# Minibinder mutations against a halobacterial lectin/glucanase-fold protein

The target is a concanavalin A-like lectin/glucanases superfamily protein from Halobacteria.

Target sequence: MARYRFEGDLTDTTGDYDLSGSDVTYDSGPEGSQGAFWPGFASADITPIADDEPLTFCYWIQDDGTSSTWDDDLIWKITSENGDQVGTFCTTDGEVFLFTAGDNTMNESETDVLDGQWHHVAFVYEQSEDRMRLYLDGSEEYDIEYTDDLTGMDTTVLMFGNNGSDGWKEYDGGVDDYRFYRRALSAAEISDIAER

Starting binder: SNKFTDAEYDELIRLIRDDPKNSKAVFDRFREKLRRAVYATGDERLQYWFGKLEEAAENGDWAAQIYLINRIRHWAQKLAAQ

Co-folded model of the target and the binder:
């Protein structure tokens, strides 16, 4: 597990995976807190992701969706040296999606969440169950079959922003209260987290 | 041929995933066939993402290459379904 409250710093409140980074700024977050704002870069080495491990990613985002290109903006990713990765993007149409190396469906949200307000995003990636759930603002957006798995995640880096990767468009917005779980959270747990 | 098949997408992605540090050389083997397929659509978004894919390949960014290959495949499938 990791949790970044982004209250003026890049510390993991669990204490294991403090982010190192630069150029991240802080401004108003949801409900009177602070949030971290990109462009910038932050990363941490994390314990490898085991094969078939269920994962949950929860976080707030704020972006107004103003872009003159068709680039998807990379919010965060976990990469390995061995050819697998997981991460999330937002599109110029205000959609969010989670990607993995072997999936080409993208599963973009139908709801647009890049309207300049803070919105909560939660992906539940149940690898052994071939299942992906997406929650927006605590409500289920979808619950679908998702067959691509992460393998070879032996040297793993969690990163926000683009540290010298020219193929990635930098996210230009806010992130707050980013949580990474090595289990599948229930809908009720996600609803509670999204209420703050 | 102006087609890039599902088997060719699968092979390209597999080869990059299996040998990430040689991702540019792998992409270069498929480059002209994929370019012809992309440009045959006449779609500006596919052409834009193909340009980004070429940049990612030149930079040796295997992760961005896989993402962009999948983005191109996904959009091309959407266009074909219309």
């Amino acid at each position: 597990m990791a949790r970044y409250r982004f209250e003026g710093d890049l510390t993991d409140t669990t204490g294991d995976y403090d982010l190192s980074g630069s150029d991240v700024t802080y401004d108003s977050g949801p409900e009177g807190s602070q949030g971290a704002f990109w462009p910038g870069f932050a990363s941490a080495d994390i314990t490898p992701i085991a094969d078939d491990e269920p994962l949950t990613f929860c976080y707030w985002i704020q972006d107004d969706g103003t872009s003159s290109t068709w680039d998807d903006d990379l919010i965060w990713k976990i990469t390995s040296e061995n050819g697998d990765q997981v991460g999330t993007f937002c599109t110029t149409d205000g959609e969010v999606f989670l990607f993995t190396a072997g999936d080409n469906t993208m599963n973009e949200s139908e709801t647009d969440v890049l309207d300049g307000q803070w919105h909560h995003v939660a992906f539940v990636y149940e690898q052994s169950e071939d299942r992906m759930r997406l929650y927006l603002d605590g409500s289920e957006e979808y619950d679908i079959e998702y067959t691509d798995d992460l393998t070879g995640m032996d040297t793993t880096v969690l990163m926000f922003g683009n540290n010298g990767s020219d193929g990635w468009k930098e996210y230009d917005g806010g992130v707050d209260d980013y949580r990474f779980y090595r289990r599948a959270l229930s809908a009720a747990e996600i609803s509670d987290i999204a209420e703050r | 041929s102006n087609k890039f098949t599902d088997a060719e997408y699968d092979e390209l992605i597999r080869l990059i995933r299996d040998d990430p540090k040689n991702s540019k050389a792998v992409f270069d083997r498929f480059r002209e066939k994929l370019r012809r397929a992309v440009y045959a659509t006449g779609d500006e978004r596919l052409q834009y993402w193909f340009g980004k894919l070429e940049e990612a390949a030149e930079n040796g960014d295997w992760a961005a290459q896989i993402y962009l290959i999948n983005r191109i495949r996904h959009w091309a499938q959407k266009l074909a379904a219309q």

All structures and binding outcomes here are computed, and none has been checked by experiment.

## Design 1: Y67E, R73K

In the binder's helix 4, Tyr67 hydrogen-bonds to target Asp72 and rests against Phe89 and Trp168, while Arg73 touches target Asn104. Grafting Y67E and R73K onto the starting binder, our reference, greatly loosens its predicted grip. No reliable pose emerges. A carboxylate among aromatic rings and beside Asp72 is the likelier culprit, though the mutations aren't separated.

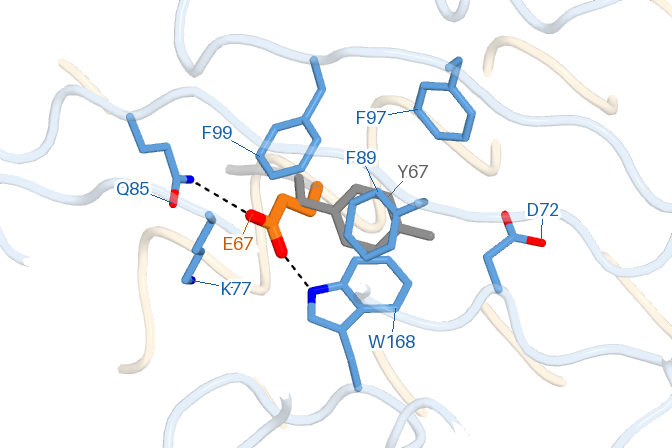
Y67E near target Asp72, Phe89 and Trp168, with the old side chain gray, the new one orange and target residues blue. Only one of the repeated predictions is pictured each time, with dashes for its possible hydrogen bonds; the text follows the consensus of the predictions, so the two can differ.

## Design 2: R71T, R73F

Binder Arg71 forms salt bridges with target Asp72 and Glu108 and leans on Met106; Arg73 meets Asn104. Here's what R71T and R73F do: they sharply lower predicted affinity. The complex cannot be modelled with confidence, plausibly because threonine is too short and uncharged to engage those acids.

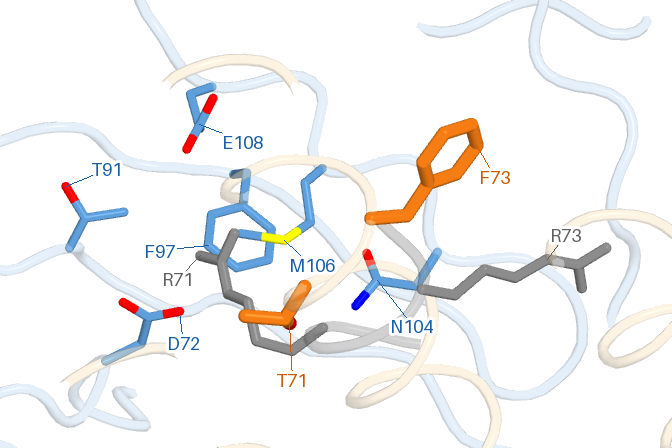
R71T and R73F with target Asp72, Asn104, Met106 and Glu108.

## Design 3: E44D, A63V

Binder Glu44, in helix 3, touches target Trp70, and the backbone of Ala63, in helix 4, hydrogen-bonds to Gln85. The predicted verdict on E44D with A63V is essentially unchanged binding. Asp44 still meets Trp70, and Val63 contacts Gln85, Phe99 and Ala101. Small gains and losses nearby may cancel.

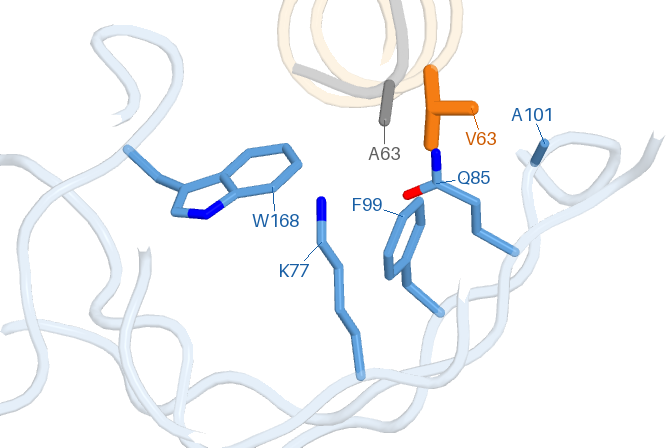
A63V with target Gln85, Phe99 and Ala101.

## Design 4: E44S, Y67S

Binder Glu44 lies against target Trp70, and Tyr67 against Asp72, Phe89 and Trp168. Adding E44S and Y67S to the reference weakens its modelled grip considerably. There is no trustworthy pose. Serine probably leaves the aromatic patch uncovered, though E44S may contribute.

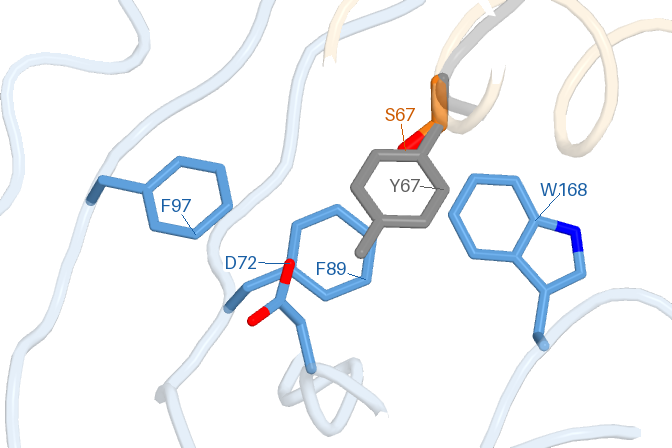
Y67S laid onto the reference pose, near target Asp72, Phe89 and Trp168.

## Design 5: R17Y, R45V, Y67L, N70K

Binder Arg17, in helix 1, pairs with target Asp84, and Arg45, in helix 3, touches Trp70. Tyr67 covers the aromatic patch, while Asn70 hydrogen-bonds to the target's Ala101 backbone and touches Asn104. Here's what these mutations do: they lower predicted affinity. No dependable pose results. Losing the Asp84 salt bridge could matter, but with so many changes, leucine at 67 can't be judged alone.

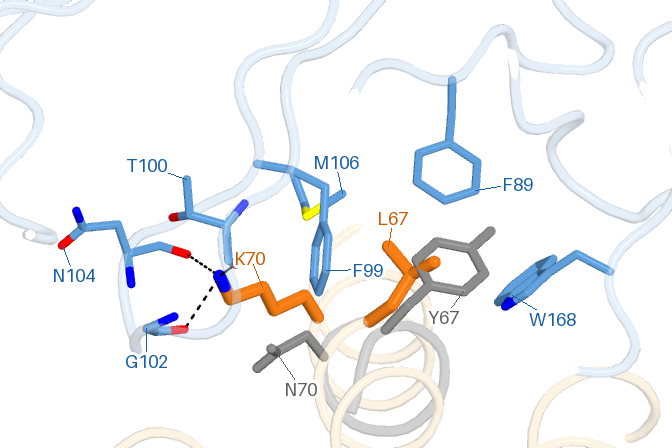
N70K and Y67L with target Phe89, Phe99, Asn104 and Trp168.

## Design 6: D61Y, A63Y, A64R, R71K

Binder Asp61, in the loop before helix 4, hydrogen-bonds to target Ser165 and Trp168. Ala63 meets Gln85, Ala64 touches Gly167 and Trp168, and Arg71 pairs with Asp72 and Glu108. The verdict on this set is improved predicted binding, making it the new reference.

Tyr63 lies against target Gln85, Val86, Phe99, Thr100, Ala101 and Trp168, and hydrogen-bonds to the Gly87 and Phe99 backbones. Arg64 adds a salt bridge to Asp71 and a hydrogen bond to the Gly167 backbone. Tyr61 covers Asp166 and Gly167, while Lys71 keeps the existing salt bridges. Filling the space beyond the alanines probably helps, but credit belongs to the set.

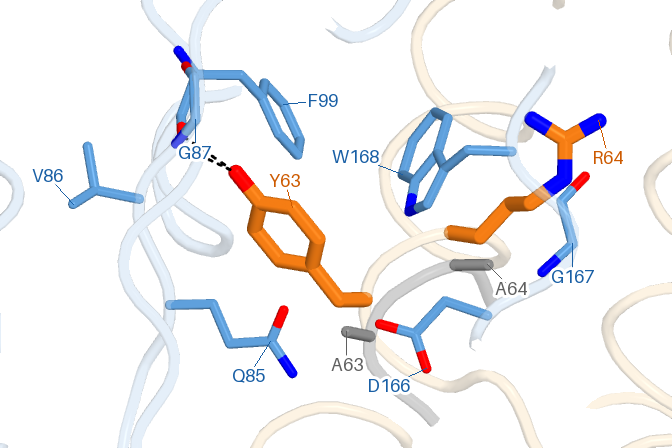
A63Y and A64R with target Gln85, Gly87, Phe99, Gly167 and Trp168.

## Design 7: R45P, W62T

Binder Arg45 touches target Trp70 and now pairs with Asp93; Trp62, in helix 4, contacts Ala101. Grafting R45P and W62T onto the reference greatly loosens its predicted hold. The binder has no credible placement. Proline may distort helix 3, and threonine offers much less surface than tryptophan.

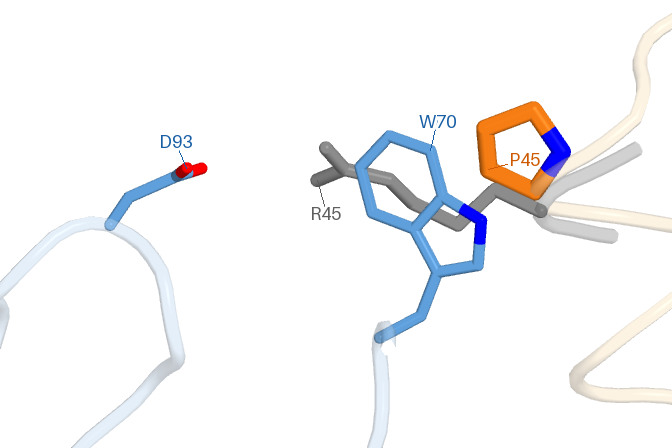
R45P with target Trp70 and Asp93.

## Design 8: K52E, Y67M

Binder Lys52, in helix 3, only grazes target Asp71. Tyr67 hydrogen-bonds to Asp72 and sits among Phe89, Phe97, Phe99, Met106 and Trp168. Here's what K52E and Y67M do: they raise predicted affinity, and both carry forward.

Met67 gives up Asp72 but keeps the nonpolar contacts, suggesting that a flexible, greasy side chain can do without the hydroxyl. Glu52 gains a salt bridge to target Lys169, despite sitting near the like-charged Asp71. Either mutation could drive the gain.

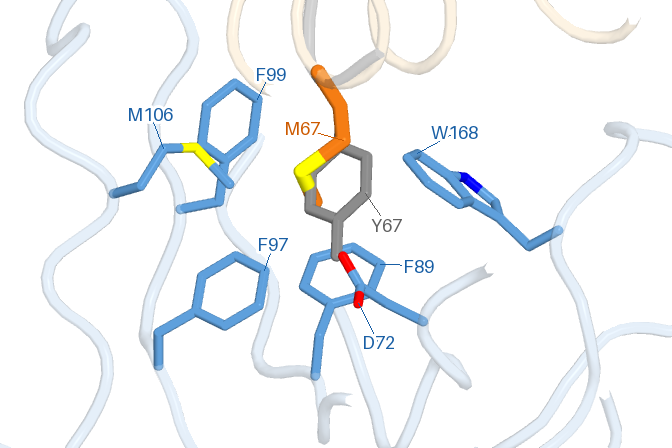
Y67M with target Phe89, Phe97, Phe99, Met106 and Trp168.

## Design 9: R17Q, R45I

Binder Arg17 now pairs with target Asp84 and Asp148 and hydrogen-bonds to the Asp149 backbone; Arg45 rests on Trp70. The verdict on R17Q with R45I is greatly reduced predicted binding. No convincing pose is found. Glutamine cannot form those salt bridges, and removing both arginines probably weakens attraction to this acidic target.

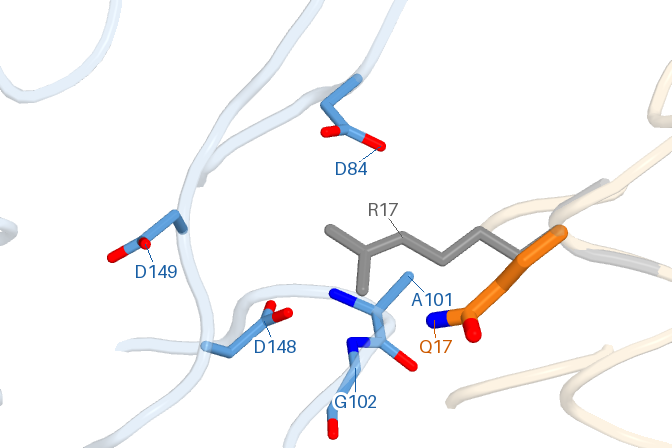
R17Q laid onto the reference pose, near target Asp84, Asp148 and Asp149.

## Design 10: E44R, Y63M

Binder Glu44 touches target Trp70, while Tyr63 fills the site around Phe99 and makes its backbone hydrogen bonds. Putting E44R and Y63M into the reference leaves its predicted grip about the same, so neither is kept.

Arg44 still meets Trp70. Met63 touches Gln85, Ala101 and Trp168 without those hydrogen bonds. Binder Arg45 and Tyr48 regain contacts with target Asp93 and Asp71, respectively, which may compensate. Tyrosine at 63 appears replaceable here.

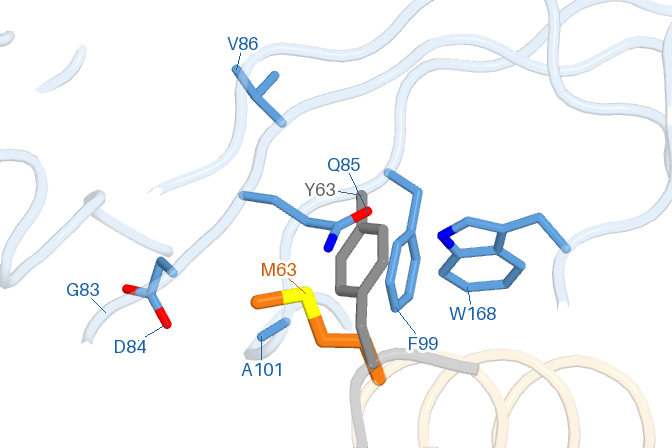
Y63M with target Gln85, Phe99, Ala101 and Trp168.

## Design 11: E44R, E52D, M67Q, N70R

Binder Glu44 meets target Trp70, Glu52 pairs with Lys169, Met67 occupies the aromatic patch, and Asn70 touches Asn104 and Met106. Here's what the combination does: it lowers predicted affinity steeply.

The binder adopts a different pose. Arg44 and Asp52 make no consistent contact, Gln67 retains only Trp168, and Arg70 reaches target Trp70, Asp71 and Asp72. Its new salt bridges apparently cannot make up for the lost nonpolar packing.

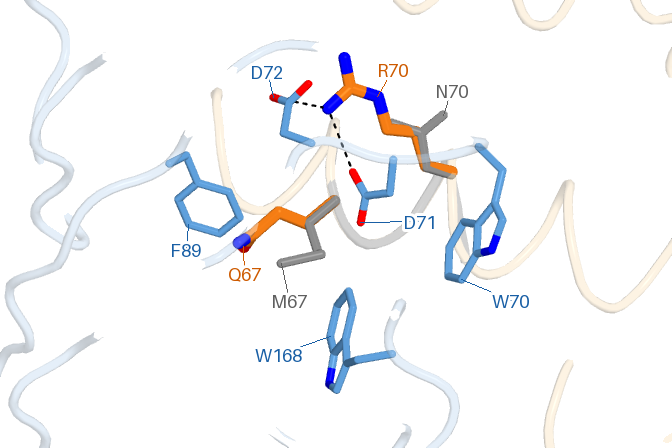
M67Q and N70R, with the old binder laid onto the new pose, near target Trp70, Asp71, Asp72 and Trp168.

## Design 12: Y48N, N70K

Binder Tyr48, in helix 3, lies against target Trp70, and Asn70 against Asn104 and Met106. The verdict on Y48N with N70K is much weaker predicted binding. The pose is too uncertain to read. Asparagine sacrifices an aromatic contact, and lysine may bring charge too near a nonpolar surface.

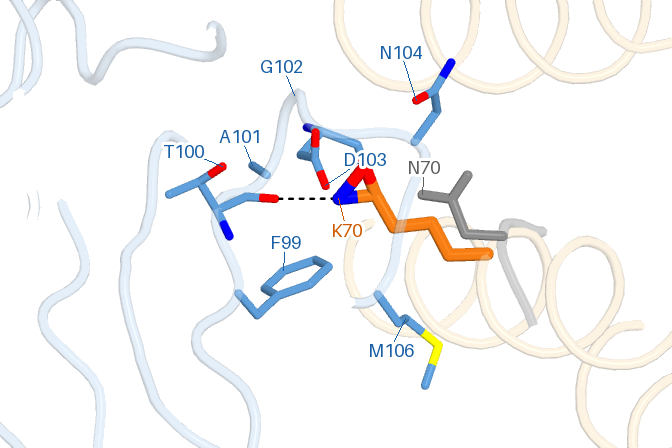
N70K with target Phe99, Asn104 and Met106.

## Design 13: N70L, K71R

Binder Asn70 touches target Asn104 and Met106, while Lys71 pairs with Asp72 and contacts Met106. Grafting N70L and K71R onto the reference tightens its predicted grip, and both are kept.

Leu70 settles against Phe99 and Met106, extending the nonpolar contact beside binder Met67. Arg71, the original residue, reaches Glu108 as well as Asp72. Both look useful, though their effects aren't separated.

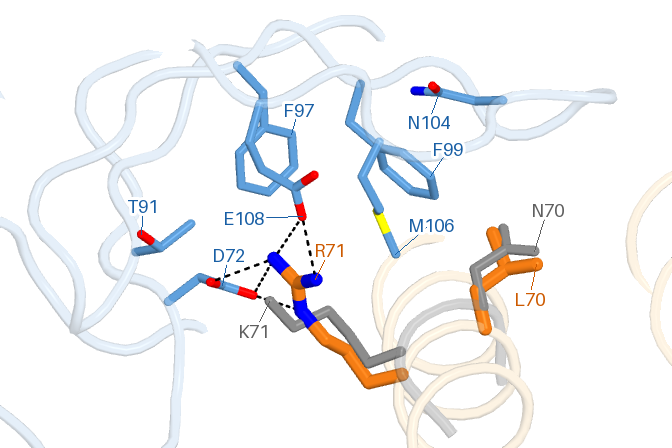
K71R and N70L with target Asp72, Phe99, Met106 and Glu108.

## Design 14: K21L, Y61H

Both are binder loop positions. Lys21 hydrogen-bonds to target Asn82, and Tyr61 lies along Ser165 to Gly167, bonding to the Ser165 backbone. Here's what K21L and Y61H do: they keep predicted affinity roughly unchanged, and the reference stays. Leu21 makes no lasting contact, while His61 hydrogen-bonds to the Ser165 and Asp166 backbones. These positions seem forgiving.

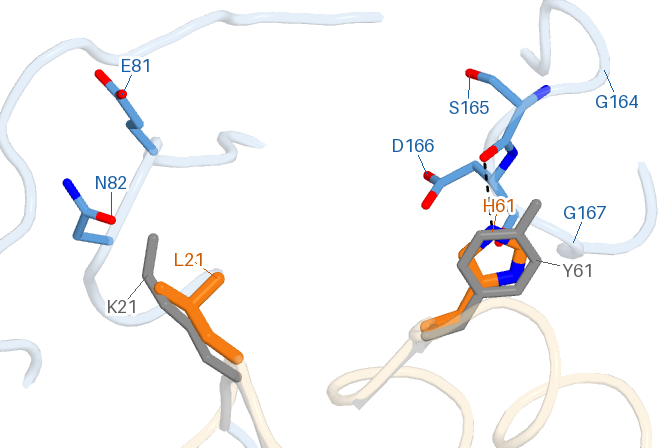
Y61H and K21L with target Asn82, Ser165, Asp166 and Gly167.

## Design 15: R17Y, Y63N, R71N, H74Y

Binder Arg17 pairs with target Asp84 and Asp148, and Arg71 with Asp72 and Glu108. Tyr63 fills the site around Phe99, and His74, in helix 4, touches Thr105. The verdict on these mutations is a large drop in predicted binding. No reliable pose remains, probably because both arginines' salt bridges and a large ring disappear together.

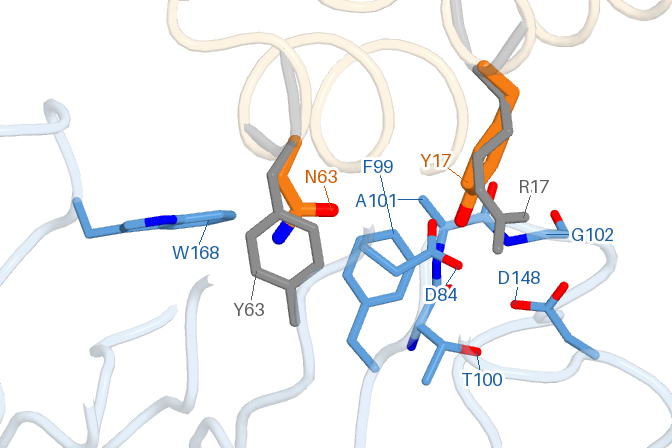
Y63N and R17Y laid onto the reference pose, near target Asp84, Phe99, Asp148 and Trp168.

## What this target wants

The best overall is design 13, with a confidently modelled interface and much better predicted binding than the start. It carries K52E, D61Y, A63Y, A64R, Y67M and N70L.

Final binder: SNKFTDAEYDELIRLIRDDPKNSKAVFDRFREKLRRAVYATGDERLQYWFGELEEAAENGYWYRQIMLILRIRHWAQKLAAQ

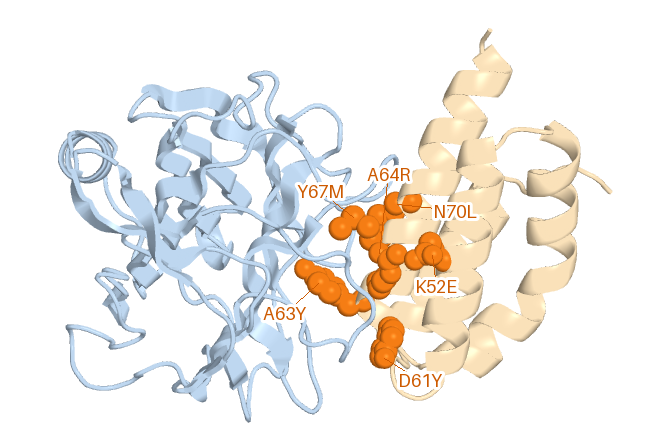
The final complex, with the target pale blue, the binder pale orange and side chains that differ from the start as orange spheres.

The predictions favor a largely nonpolar helix 4 face against target Phe89, Phe97, Phe99, Met106 and Trp168. That means methionine or tyrosine at binder position 67, leucine at 70, and tyrosine at 63, where methionine is also tolerated.

Around that core, they favor long, positive side chains: binder Arg17 for target Asp84 and Asp148, Arg64 for Asp71, and arginine or lysine at 71 for Asp72 and Glu108. Binder Arg45 and Tyr48 against target Trp70 look worth keeping, as does Trp62. Positions 21, 44 and 61 appear to allow more freedom.

Predicted binding falls in designs that put glutamate, serine or glutamine at 67, add positive charge at 70, remove it from 17 or 71, or replace Arg45. Those are the changes to avoid, with the caution that each came alongside other mutations.